# A nanobody on the strands of a LysM protein

The surface covered by this nanobody belonged to a Streptomyces LysM peptidoglycan-binding domain-containing protein. It consisted of largely hydrophobic strands bordered by arginine-bearing loops.

Target sequence: MTGHQADRPTDPQLARAPGSPSTRQLWVVVRGDSLQSIAARHSGRVADWRRIAELNGIDDPSGLRPGRTLLLPGPAEY

Starting nanobody: AVQLQASGGGFVQPGGSLRLSCAASGFTSSNQAVGWFRQAPGKEREFVSFIVWNNGTTYYEDSVKGRFTISRDNSKNTVYLQMNSLRAEDTATYYCAAYVVVTSGGRSTIKLYWGQGTQVTVSS

The predicted pose of the binder on its target:
């Protein structure tokens, strides 16, 4: 009986995963971060915090804990 | 499947140094952050440091900033945590972790993967 499951090791070209939105970036929350400060730093516009909240499903923006990761919208998604 | 193999823990005196390594494999994209959490006995697991793979941005918990340095070796898919000026309060189990962006059907989610812990003990 020669059953085996194919193991797919990480391929450098697969690391560029196809599809949108490839411009989204990870942000690791640190002490003192707020959605507003992250928006100001990332996009330069404090009001973009609403887009960050929407993308990450955040209902209570005051509850960000250090070490939580956010997905930040790409430039065209604001 | 994402696999994370942590190493480099040990016993060290206060003021000493250690370097942790985390070898990562099985990523399906380059959109991830890899780093460490730690957990001391009787405490909750806490963030230590992360590096975002594709742009090199680093993050540190306040109490380790200036003492710990996170770095990466892209050719080996390995992240290092250089821990200098170690203190008794740094004693903990250190867990390598990865946040990986997974995109399917136009939707993106962040999945969190854990490696096994490595013990760091700082004692006189």
């Amino acid at each position: 009986m020669t059953g085996h499951q194919a193991d797919r090791p990480t391929d450098p070209q697969l690391a560029r995963a196809p599809g949108s939105p490839s411009t989204r970036q990870l942000w690791v929350v640190v002490r003192g971060d707020s959605l507003q400060s992250i928006a100001a730093r990332h996009s330069g516009r404090v009001a973009d915090w609403r887009r960050i909240a929407e993308l990450n499903g955040i209902d209570d923006p005051s509850g960000l804990r250090p070490g939580r990761t956010l997905l930040l919208p790409g430039p065209a998604e604001y | 499947a994402v696999q994370l193999q942590a190493s480099g823990g040990g016993f060290v005196q206060p003021g000493g140094s250690l370097r942790l390594s985390c070898a990562a494999s099985g990523f399906t994209s380059s959109n991830q952050a890899v780093g460490w959490f730690r957990q001391a006995p009787g405490k909750e697991r806490e963030f230590v440091s992360f590096i975002v793979w594709n742009n090199g941005t680093t993050y540190y918990e306040d109490s380790v900033k200036g003492r710990f340095t996170i770095s990466r070796d892209n050719s080996k898919n390995t992240v290092y945590l250089q821990m200098n000026s170690l203190r008794a309060e740094d004693t903990a189990t250190y867990y390598c972790a990865a946040y990986v962006v997974v995109t399917s059907g136009g939707r993106s989610t962040i999945k969190l993967y854990w490696g096994q812990g490595t013990q760091v003990t700082v004692s006189s």

Residues are numbered sequentially along each chain, not by an antibody scheme. All structures and binding changes were computed, not measured. Each variant was built on the best design so far, the working design, and compared with it.

## The CDR loops against the strands

The first variant changed binder Thr28 to Ser, Phe50 to Tyr and Ser108 to Asp. Thr28 had no stable contact, Phe50 lay against target Val28, and Ser108 hydrogen-bonded to target Arg24. The combination was predicted to be unfavorable for binding and was dropped. No reliable pose emerged, so contacts could not explain the loss.

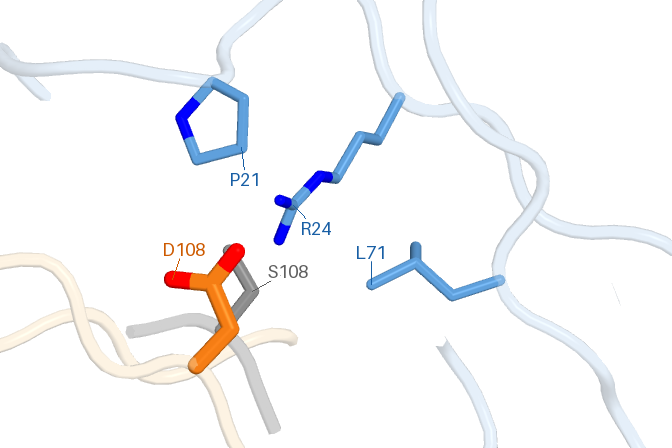
Ser108 to Asp is overlaid on the earlier pose, with the old side chain gray, the new one orange, and target Pro21, Arg24 and Leu71 blue. Throughout, dashed lines are the polar contacts of just the one model drawn; the text follows the consensus of the predictions, so the two can differ.

In CDR3, Tyr99 to His replaced a residue that rested on target Thr69 and hydrogen-bonded to the backbone of target Gly67. Afterward, the binder was predicted to hold on far more tightly, and this became the working design. His99 both touched Thr69 and hydrogen-bonded to it. The pose shifted, bringing binder Phe37 onto Gly67 and pairing binder Glu44 with target Arg65, while binder Asp62 lost target Arg31. The smaller ring may have let the framework settle closer.

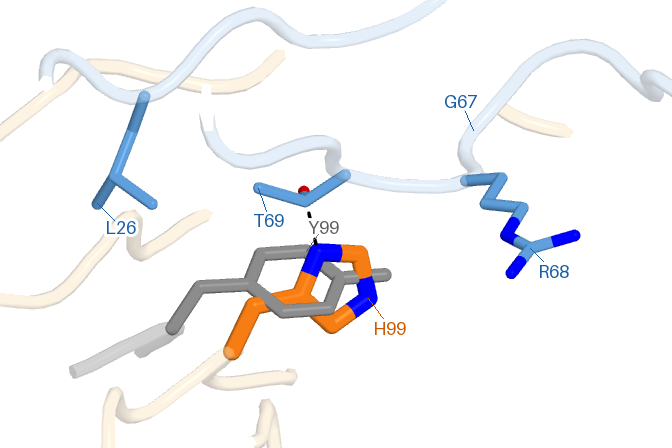
Tyr99 to His is shown with target Leu26, Gly67, Arg68 and Thr69.

Val101 to Phe enlarged a CDR3 side chain that sat on target Leu26. Predicted engagement fell sharply, so valine stayed. The ring reached target Leu26, Thr69, Leu70 and Leu71, but the binder moved, suggesting that the extra bulk disturbed the fit.

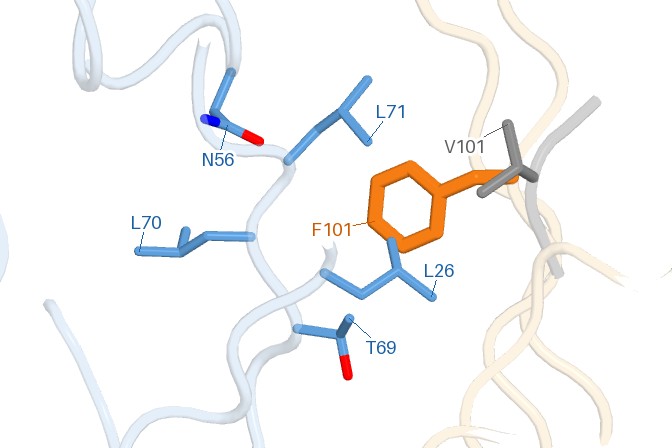
Val101 to Phe is shown near target Leu26, Thr69, Leu70 and Leu71, with the old binder overlaid on the new pose.

Tyr59 to Arg removed a CDR2 ring lying across target Trp27, Val28 and Val30. Computed binding was greatly diminished, and the variant was discarded. In a shifted pose, arginine touched the same three residues, hydrogen-bonded to the Val28 backbone and formed a salt bridge with target Asp33, but it also approached target Arg41. Loss of the ring, perhaps with charge repulsion, apparently outweighed the new bonds.

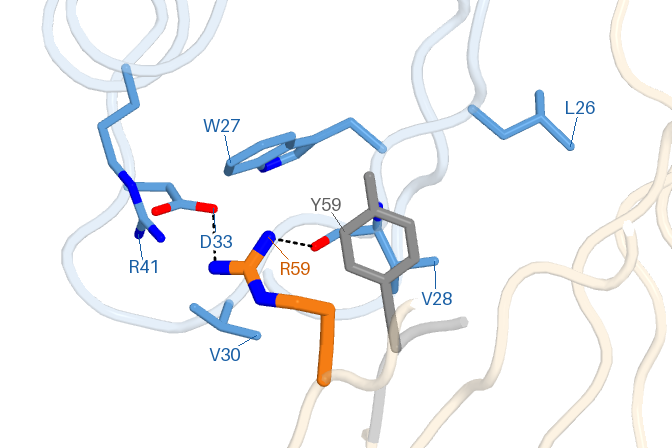
Tyr59 to Arg is shown with target Trp27, Val28, Val30, Asp33 and Arg41.

Asn55 to Asp altered a CDR2 residue with no lasting target contact. The prediction was essentially no change in binding, and asparagine was retained. Although the pose moved and binder Ser108 regained a hydrogen bond to target Arg24, Asp55 found no partner, which probably explained its small effect.

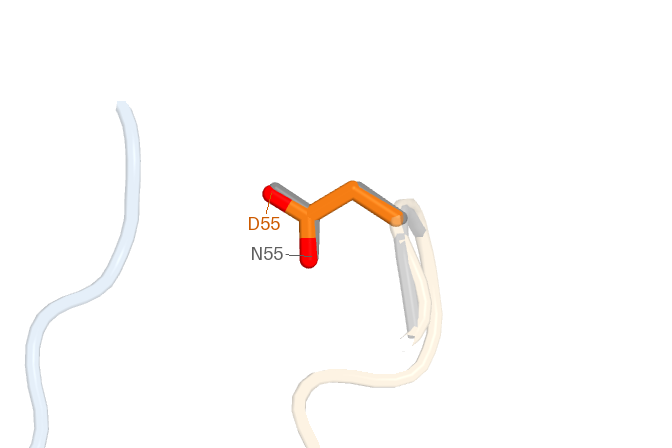
Asn55 to Asp is shown with the old binder overlaid on the new pose and no target residue near enough to draw.

The next variant combined binder Val52 to Ile, Tyr59 to Phe and Ser108 to Asp. On the target, Val52 touched Leu26, Tyr59 covered Trp27, Val28 and Val30, and Ser108 only grazed Arg24 and Leu71. The set was predicted to favor binding, and all three were carried forward. Ile52 and Phe59 kept their predecessors' partners in an adjusted pose. Asp108 formed salt bridges with target Arg16 and Arg24 and a backbone hydrogen bond to target Gln13, while binder Arg107 paired with target Asp11. Charge pairing and hydrophobic packing could both have helped, but this variant did not separate them.

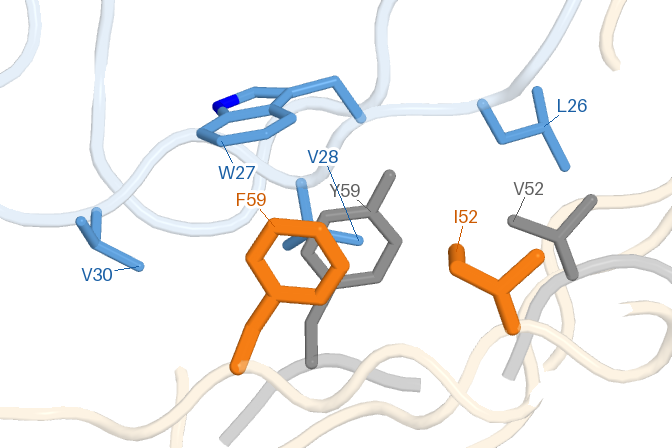
Tyr59 to Phe and Val52 to Ile are shown with target Leu26, Trp27, Val28 and Val30.

## Around target Leu26

Gln32 to Val changed a CDR1 residue that just brushed target Leu26. The binder was expected to hold on about as tightly as the working design, which was kept. Valine also scarcely reached Leu26, so its hydrophobicity probably had little to act on.

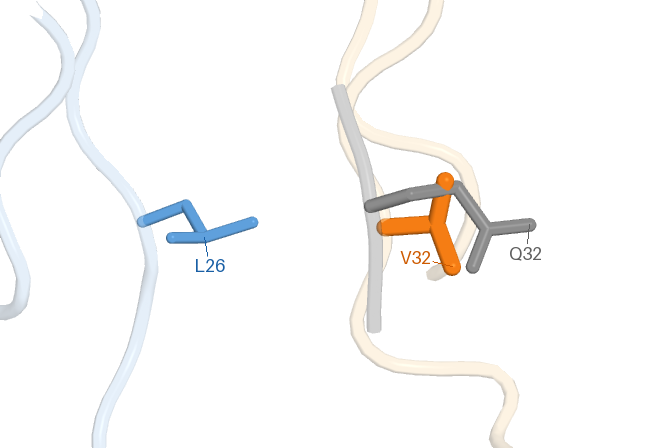
Gln32 to Val is shown beside target Leu26.

Binder Asn31 to Asp, Phe50 to Tyr and Ile110 to Val came together. Asn31 had hydrogen-bonded to the backbone of target Arg24, Phe50 had touched target Val28, and Ile110 had spanned target Leu26, Thr69, Leu70 and Leu71. Modelled engagement was comparable to that of the working design, and none was adopted. As the pose shifted, Asp31 lost the hydrogen bond, Tyr50 stayed on Val28 and Val110 retained only Leu71. New packing of binder Asp108 against Leu71 may have offset some losses.

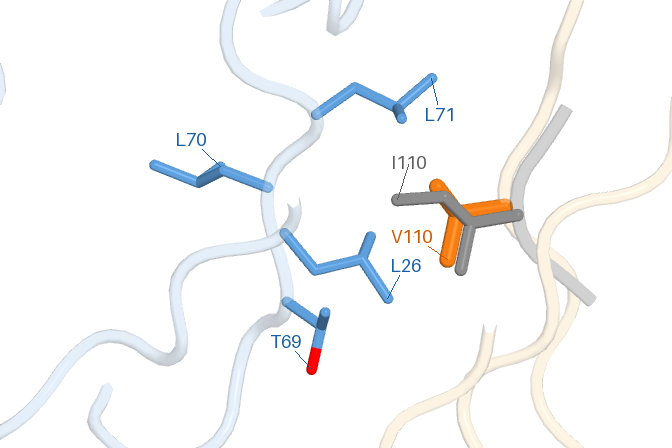
Ile110 to Val is shown with target Leu26, Thr69, Leu70 and Leu71.

## The target's Trp27 patch and N-terminal stretch

Another variant changed binder Asn55 to Asp, Phe59 to Tyr and Gly106 to Trp. Asn55 had skimmed target Gln25, Phe59 had covered target Trp27, Val28 and Val30, and the Gly106 backbone had hydrogen-bonded to target Arg16. Predicted binding was preserved, leaving the working design in place. Tyr59 covered the same patch, while Trp106 lay against target Gln13, Leu14 and Pro18, possibly an even trade of a hydrogen bond for packing.

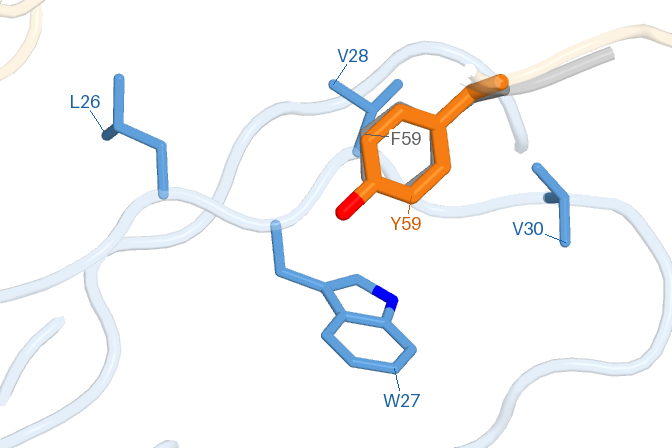
Phe59 to Tyr is shown with target Leu26, Trp27, Val28 and Val30.

Binder Phe59 to Asp exchanged the ring on that patch for a short acid. The result was a much worse predicted binder, and it was rejected. Asp59 gained a salt bridge to target Arg41 but kept only target Val30 from the patch. An ion pair was apparently a poor replacement for aromatic packing.

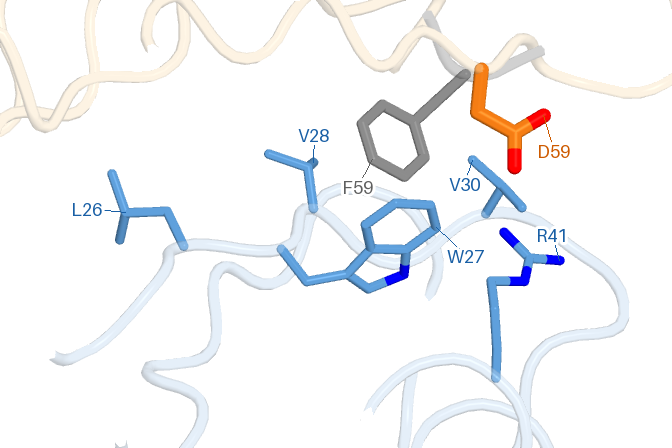
Phe59 to Asp is shown with target Trp27, Val28, Val30 and Arg41.

Binder Phe50 to Tyr and Phe59 to Tyr were then joined with Arg107 to His. Phe50 had rested on target Val28 and Phe59 on the whole patch, while Arg107 had paired with target Asp11 and touched target Gln13. The combination was computed to be neutral for binding and was not kept. Both tyrosines touched Val28, but Tyr59 lost target Trp27, His107 had no steady partner, and binder Asp108 lost target Arg16. The salt bridges to the N-terminal stretch therefore seemed dispensable.

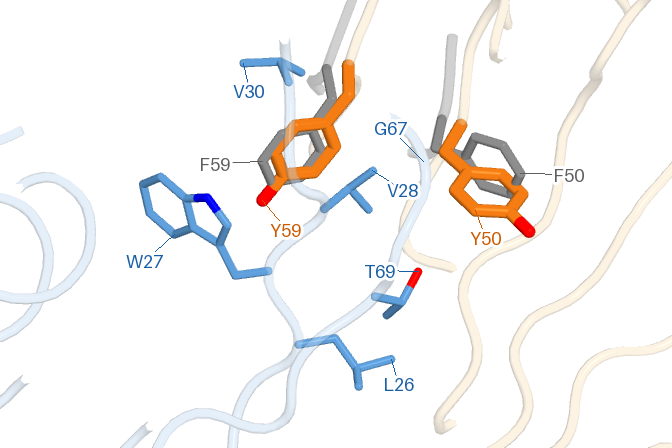
Phe59 to Tyr and Phe50 to Tyr are shown with target Trp27, Val28, Val30, Gly67 and Thr69.

## CDR3 beside target Arg24

Binder Asp108 to Leu removed the acid that paired with target Arg16 and Arg24 and whose backbone bonded to target Gln13. The binder was predicted to hold on more loosely, so aspartate stayed. Leucine leaned against Arg24 but could not complement its charge, the likely cause of the decline.

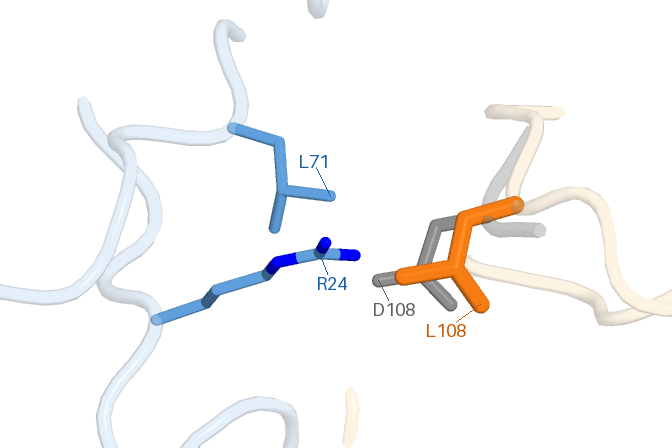
Asp108 to Leu is shown near target Arg24 and Leu71, with the old binder overlaid on the new pose.

Asp108 to Asn replaced the same salt-bridging binder residue with an amide of similar size. Predicted engagement was reduced, and the variant was set aside. Asn108 made only glancing contact with target Pro21, Arg24 and Leu71. Because shape changed so little, the comparison pointed to charge as aspartate's useful property.

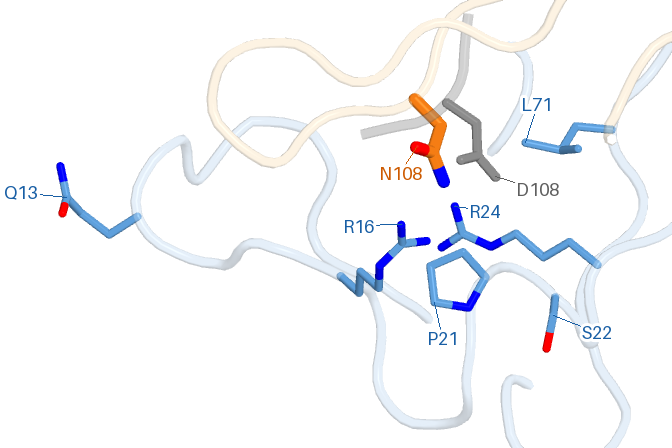
Asp108 to Asn is shown with target Gln13, Arg16, Pro21, Arg24 and Leu71.

## CDR1 and CDR2 along target Leu26 to Val30

Gln32 to Ala shortened the binder side chain that grazed target Leu26. Computed binding was enhanced, and this became the working design. Alanine itself hardly touched Leu26, but binder Asn31 now packed against it, and binder Asp108 against target Leu71, while bonds to target Asp11 and Gln13 were lost. The benefit was probably indirect, with alanine leaving its neighbors room that glutamine and valine did not.

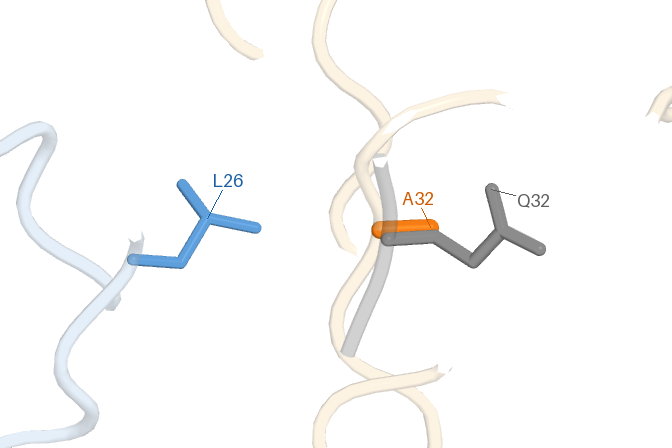
Gln32 to Ala is shown beside target Leu26.

Binder Phe59 to Ser put a small polar group in place of the ring over target Trp27, Val28 and Val30. This gave a worse predicted binder, and phenylalanine was retained. Serine reached only Val28, presumably leaving the rest of the patch poorly covered.

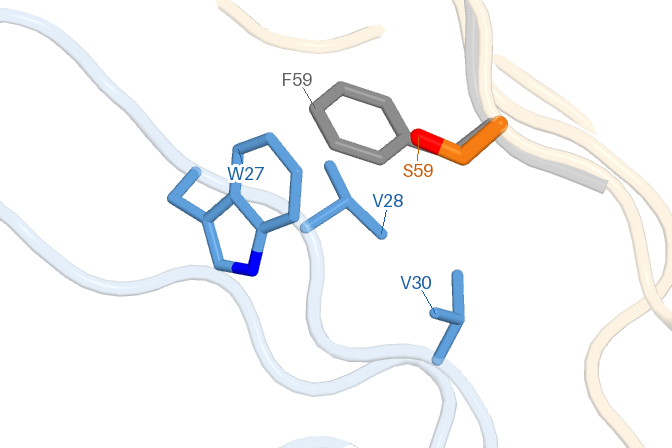
Phe59 to Ser is shown with target Trp27, Val28 and Val30.

Binder Phe59 to Met offered those same three target residues a flexible hydrophobic chain. The substitution was predicted to be strongly unfavorable and was not adopted. Methionine touched all three, but the pose shifted. A flat, rigid ring may have mattered beyond hydrophobicity, although the contacts did not explain why methionine cost more than serine.

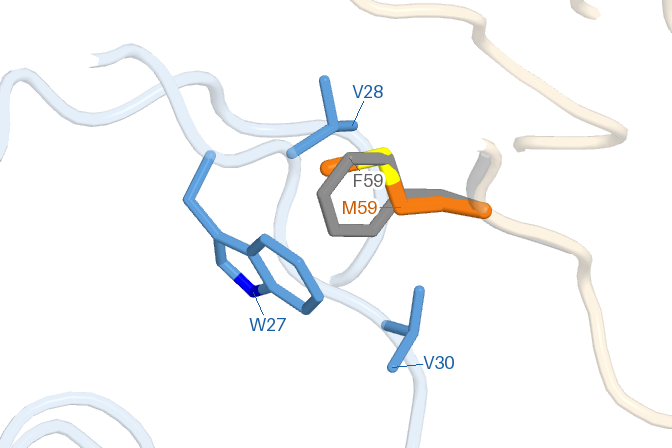
Phe59 to Met is shown near target Trp27, Val28 and Val30, with the old binder overlaid on the new pose.

## The interface as a whole

The best design carried Gln32 to Ala, Val52 to Ile, Tyr59 to Phe, Tyr99 to His and Ser108 to Asp. Its interface was modelled with confidence, and its predicted binding was far better than that of the starting nanobody.

Final nanobody: AVQLQASGGGFVQPGGSLRLSCAASGFTSSNAAVGWFRQAPGKEREFVSFIIWNNGTTFYEDSVKGRFTISRDNSKNTVYLQMNSLRAEDTATYYCAAHVVVTSGGRDTIKLYWGQGTQVTVSS

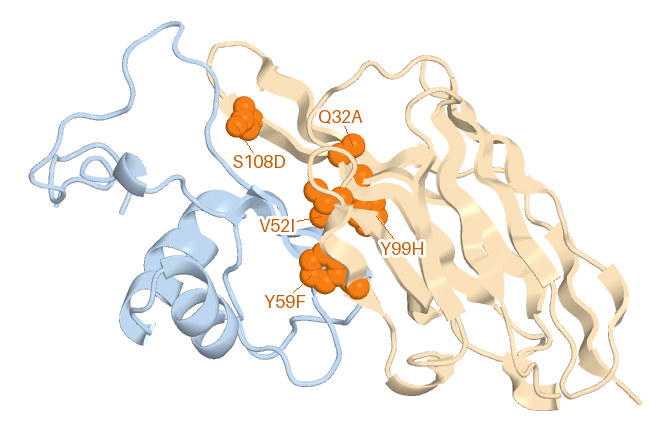
The final complex is shown with the target pale blue, the binder pale orange and the side chains that differ from the start as orange spheres.

The predictions favored a hydrophobic cover for the strands. Binder Phe47, Phe50 and Phe59 gathered around target Val28, binder Ile52 and Val101 met target Leu26, and binder Ile110 lay on target Thr69 and Leu71. Binder position 59 did best with an aromatic ring, either phenylalanine or tyrosine. The predictions also favored histidine at 99 to hydrogen-bond with target Thr69, aspartate at 108 facing target Arg24, and a small alanine at 32. They disfavored a bulky ring at 101, loss of the charge at 108, and charged, small or flexible replacements at 59, even when these added contacts.